Substitutions in a minibinder against a phenylacetic acid degradation protein

The target was a phenylacetic acid degradation protein from Actinomycetes, or possibly one domain of it.

Target sequence: MTSIDTHANEPATHTNGAGTRADATVASRVNELTTVFERGLQENLGVGASLGIRLETAGDGYTQYYLDPNPATINAMFTVHGGVIATLMDTAMGSAVFTKLGDGVAYTTLELKVNFIRSVTLDGSRLTCEANAIHVGRRTATAEGRIVDGNGKLIAHGSTTILVLNPEQ

Starting binder, 79 residues: SEEDELINRLVRDLVKGDSEESVEEAAKFVSSMSEEEKRKVKRKIMKAFVDLVKSGGFSFEEQMKLIALLDEALKKIFN

Here is the predicted structure of the unmutated complex.
Amino acid sequence: MTSIDTHANEPATHTNGAGTRADATVASRVNELTTVFERGLQENLGVGASLGIRLETAGDGYTQYYLDPNPATINAMFTVHGGVIATLMDTAMGSAVFTKLGDGVAYTTLELKVNFIRSVTLDGSRLTCEANAIHVGRRTATAEGRIVDGNGKLIAHGSTTILVLNPEQ
Amino acid sequence: SEEDELINRLVRDLVKGDSEESVEEAAKFVSSMSEEEKRKVKRKIMKAFVDLVKSGGFSFEEQMKLIALLDEALKKIFN
């Protein structure tokens, strides 16, 4: 199961002309994702740092992550492990849902489905995963994702069901 | 090209197990490059490595050792 530690805070809120609470919540969640991934990379901690998974951008129910194939991600046949592809997708899809969750609300993965379309070798181009939240309810959420290479070829796609962990309130 | 020759030497030296000099040369060569340029050179190194090791008839255990040496070298070259 995958979840994000939300203890990192801080501030940087942007209002667009409307200044809605939903916009402020998304901005706060995006800042938390950025902080968590930057700190993990800086301290060489967590699966993201270990595999080289990096956040590219995040928005309202949307994330984009990337991974450059590297020796930590491959087997002796020089192919990126399917588990690594799944980790990239799970990270992006969970993060997409996270951007729509309120303060103090956590999540955990209940189900992860990945369809592997093309293999990736050590010398392959950057892999980019786009993920979108499909539904974010009080108790459960769903998201989908797809991974393409530097030539736009589809590497994998999938979906997830996520348990929303609301605090007692 | 100078880049291609350096890369091929580096990879041969890695496979031979005597790469300290070519690792140092590669690190110097990329030191002034942008992150994008470094990423492209890294991919070229990995491609040359895959090509050489696949053609070399190495056992599974030998390939795993060579992958570990590549990982070490990439860390030294690109920090």

The site consisted mostly of loops from two stretches of the target, D68 to F78 and L122 to R126, with P71 in a helix. The starting binder faced it with helices 3 and 4. All structures and binding effects described here were computed, not measured. A script chose the substitutions, and each mutant was built on the best design so far.

1. F49D and L74V replaced two hydrophobic binder residues: F49 in helix 3, which lay against target F78, and L74 in helix 4, which met target P71. The pair was predicted to leave the binder far less able to bind, and was dropped. No reliable bound arrangement emerged. A carboxylate beside the F78 ring was probably costly, although its effect could not be separated from that of L74V.

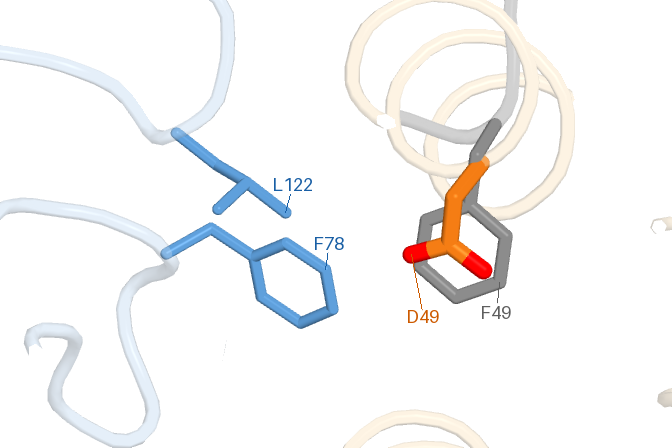
F49D near target F78 and L122, with the old side chain in gray, the new one in orange and target residues in blue. Throughout, dashed lines are the polar contacts of just the one model drawn; the text goes by what most predictions agree on, which may be fewer bonds.

2. M46Y changed a helix 3 methionine that touched target L122. Predicted target engagement improved, and this mutant became the best design so far. The tyrosine kept L122 and also reached target N70, P71 and D123, while binder Q63 gained a hydrogen bond to the backbone of target A76. The broad ring probably helped by bridging the two stretches of the site.

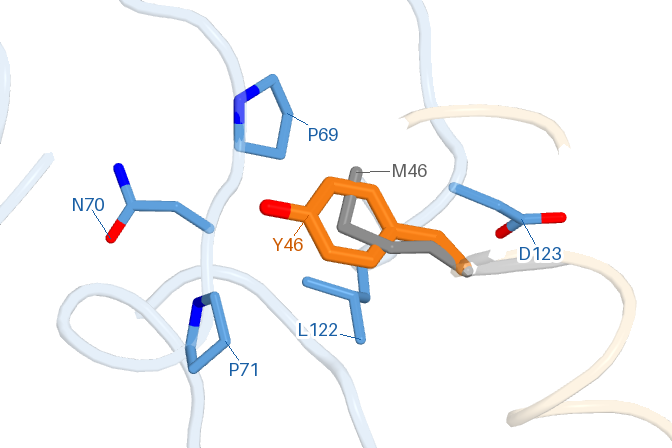
M46Y with target P69, N70, P71, L122 and D123.

3. Y46E and M64E put glutamates in place of the bridging tyrosine and of a helix 4 methionine that rested on target A76. The computed effect on binding was strongly detrimental, and neither was kept. The binder could no longer be placed with confidence. Burying charges against nonpolar side chains was a plausible cause, but either substitution could have been responsible.

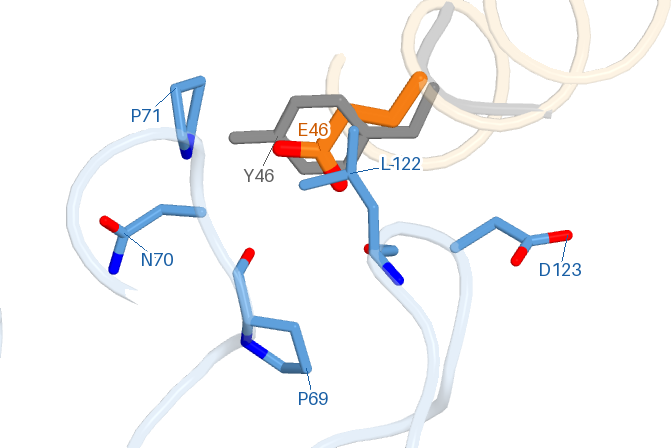
Y46E laid onto the earlier design's pose, with target P69, N70, P71, L122 and D123.

4. D71E and L74F enlarged two helix 4 residues that both contacted target P71. In the modelled complex, the mutant bound far less favorably than the best design so far, and it was discarded. Binder E71 still met the proline, but F74 had no stable partner. Binder R43 gained contact with target G124, while Y46 lost target N70 and Q63 lost its hydrogen bond. The added bulk may have shifted the helices on the site.

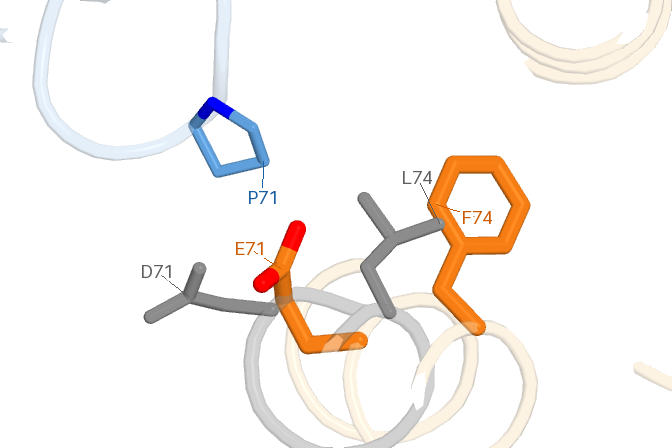
D71E and L74F beside target P71.

5. L74M exchanged the same leucine, next to target P71, for an unbranched, flexible side chain. The binder was expected to be better able to bind, and L74M was carried forward with M46Y. M74 made no lasting contact with the target, and binder I67 lost its contact with P71, so the contacts did not explain the gain.

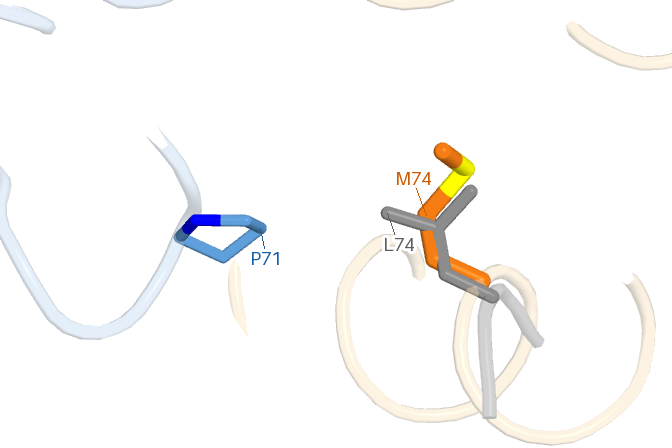
L74M beside target P71.

6. Q63F replaced the helix 4 glutamine that hydrogen-bonded to the backbone of target A76 and leaned on F78. Modelled engagement of the target was reduced, so the glutamine stayed. The ring touched target N75, A76 and F78 but could not form the hydrogen bond. Binder R43 also lost a hydrogen bond to the backbone of target G124, and I67 lost target F78. Extra nonpolar surface apparently did not repay these losses.

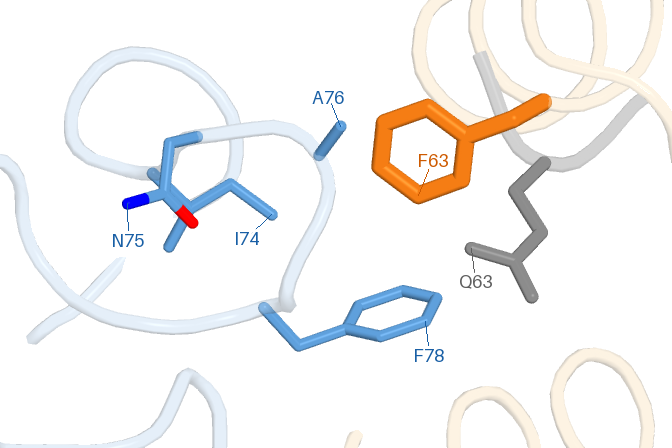
Q63F with target I74, N75, A76 and F78.

7. Y46M and D71W restored methionine where tyrosine had spanned target N70, P71, L122 and D123, and put tryptophan in place of the aspartate on target P71. The predicted effect on binding was severely unfavorable, and the pair was rejected. There was no dependable pose to inspect. Since the starting design had docked with M46, crowding by the tryptophan was a reasonable suspect, though it was not tested alone.

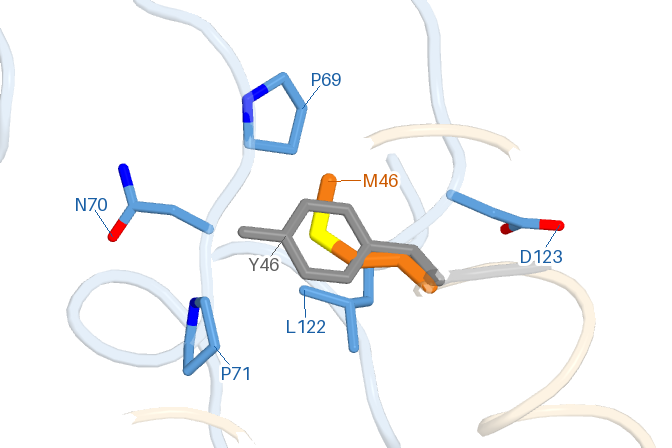
Y46M with target P69, N70, P71, L122 and D123.

8. Q63A and D71Y changed the glutamine that met target A76 and F78 and the aspartate that met target P71. The computed complex showed less favorable binding than that of the best design so far, and both were set aside. Binder Y71 touched target P71 and A72, whereas A63 only grazed A76. Loss of the backbone hydrogen bond would fit the Q63F result, but the tyrosine may also have contributed.

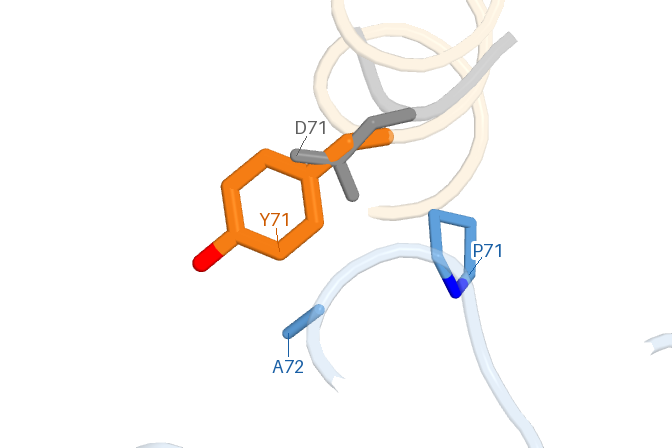
D71Y with target P71 and A72.

9. Q63N and D71A shortened the same two residues, the amide facing target A76 and F78 and the acid facing target P71. Together they were predicted to make the binder better able to bind, and they joined M46Y and L74M. N63 preserved both the hydrogen bond to A76 and the contact with F78, and A71 still sat on the proline. A shorter amide may have been easier to hold in place, or alanine may have suited the nonpolar proline better than a charge did. Neither could be credited separately.

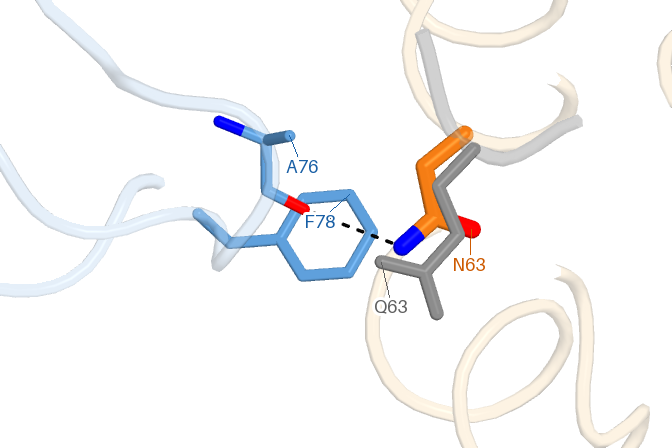
Q63N with target A76 and F78.

10. F60S removed a helix 4 ring that lay across target A76 and M77. Computed target engagement was comparable to that of the best design so far, which kept F60. The serine made only a glancing contact with A76, suggesting that the ring's packing had contributed little.

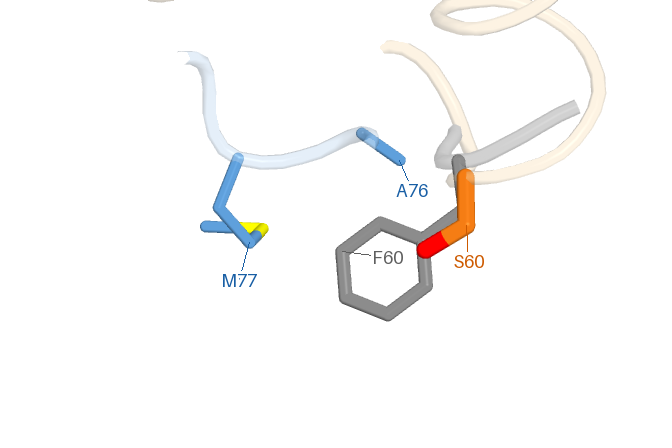
F60S with target A76 and M77.

11. R12E reversed the charge of a helix 1 residue that had no regular contact with the target. The expected effect on binding was neutral, and the substitution was not adopted. The glutamate found no partner either, and was presumably too far from the site for its charge to matter.

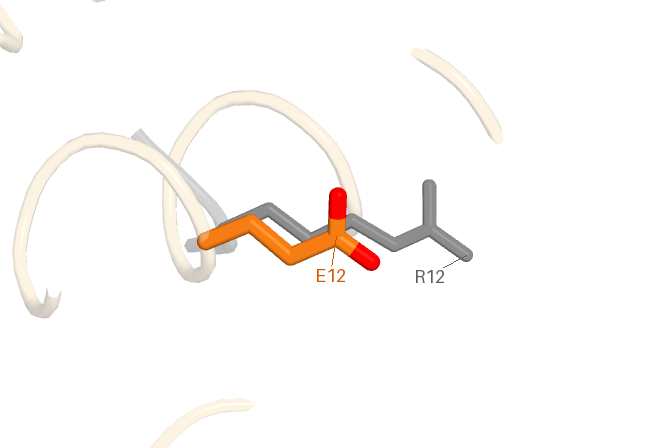
R12E, with no target residue near enough to be drawn.

12. R39K and R43I replaced two helix 3 arginines. R39 had lain against target D68 and R126, despite sharing the latter's charge, and R43 had touched target S125 and hydrogen-bonded to the backbone of D123 and G124. In the model, the mutant bound much less favorably, so both arginines stayed. K39 lost the packing but remained near R126, and I43 made no consistent contact. Binder V50 lost target F78, and binder D51 came near the like-charged target D123. Isoleucine's side chain cannot donate hydrogen bonds, which probably mattered, although the two substitutions were not separated.

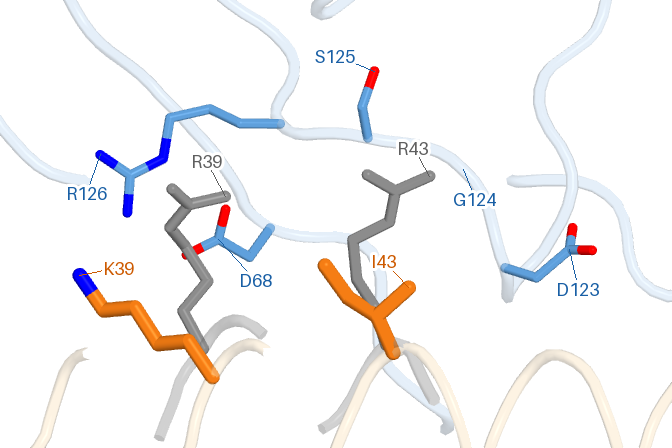
R39K and R43I with target D68, D123, G124, S125 and R126.

13. L70V shortened a helix 4 leucine that pressed on target P71. Predicted engagement fell, and the leucine was retained. The valine scarcely reached the proline. Binder V50 picked up target T121 and D123, and L66 picked up F78, but the R39 contact with D68, the R43 hydrogen bond to G124 and the Y46 contact with N70 all disappeared. Leucine's reach seemed to help keep the binder seated.

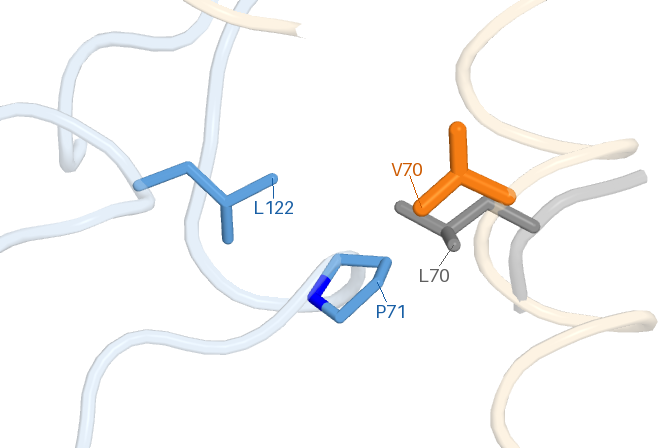
L70V with target P71 and L122.

14. A71G removed the methyl group with which this helix 4 position touched target P71. The modelled effect on binding was neutral, and the alanine remained. Glycine only brushed the proline, which suggested that packing from this position was dispensable.

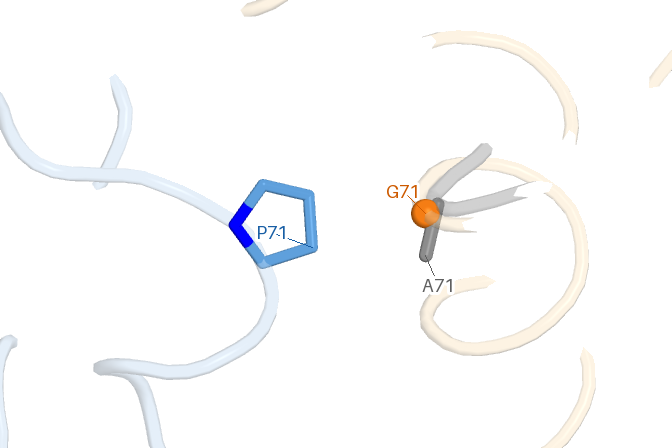
A71G beside target P71.

15. F29L altered a helix 2 residue with no persistent target contact. In the predicted complex, the mutant bound about as favorably as the best design so far, and it was not taken forward. The leucine also stayed clear of the target, and the binder's fold appeared to tolerate it.

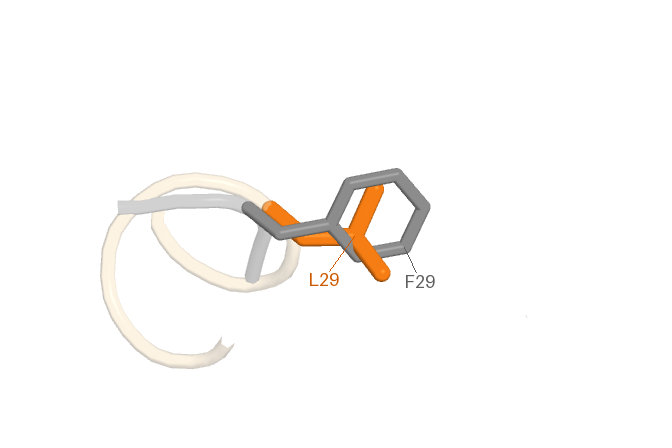
F29L, with no target residue close enough to be shown.

16. I67S put a small polar residue in place of a helix 4 isoleucine that, in the best design so far, contacted target P71, I74 and F78. It was expected to leave the binder less able to bind, and was dropped. The serine only skimmed all three, probably leaving this hydrophobic patch poorly covered.

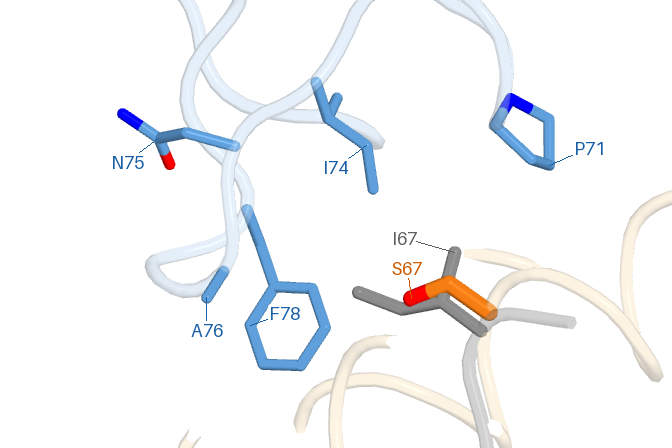
I67S with target P71, I74, N75, A76 and F78.

The best design overall was mutant 9, carrying M46Y, Q63N, D71A and L74M. It was predicted to bind far better than the starting design, and its interface was modelled with confidence.

Final sequence: SEEDELINRLVRDLVKGDSEESVEEAAKFVSSMSEEEKRKVKRKIYKAFVDLVKSGGFSFEENMKLIALLAEAMKKIFN

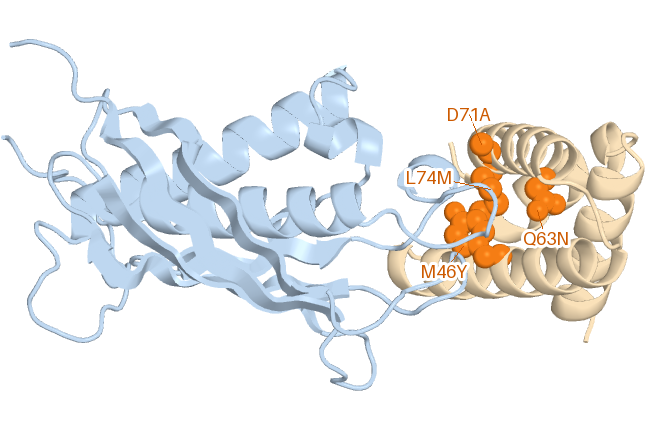
The whole final complex, with the target in pale blue, the binder in pale orange and the side chains that differ from the start as orange spheres.

The predictions favored a binder that covered target P71, I74, F78 and L122 with hydrophobic and aromatic side chains. Single substitutions supported tyrosine at binder position 46 to span the two stretches, isoleucine over serine at 67, and leucine over valine at 70. Binder F49, V50, V53 and K54 surrounded target F78, though none was tested alone. Around this core, the favored designs offered hydrogen bonds to the target's loop backbone, from an amide at 63 to A76 and from arginine at 43 to D123 and G124, with R39 alongside. Alanine or glycine sufficed at 71, and methionine was preferred at 74 for reasons the contacts did not show. Positions 12, 29 and 60 tolerated the substitutions tried. The predictions argued against trimming 67 or 70 and against giving up the amide at 63. On the less certain evidence of paired substitutions, they also disfavored acids at 46, 49 or 64, large side chains at 71, valine or phenylalanine at 74, and replacing both R39 and R43.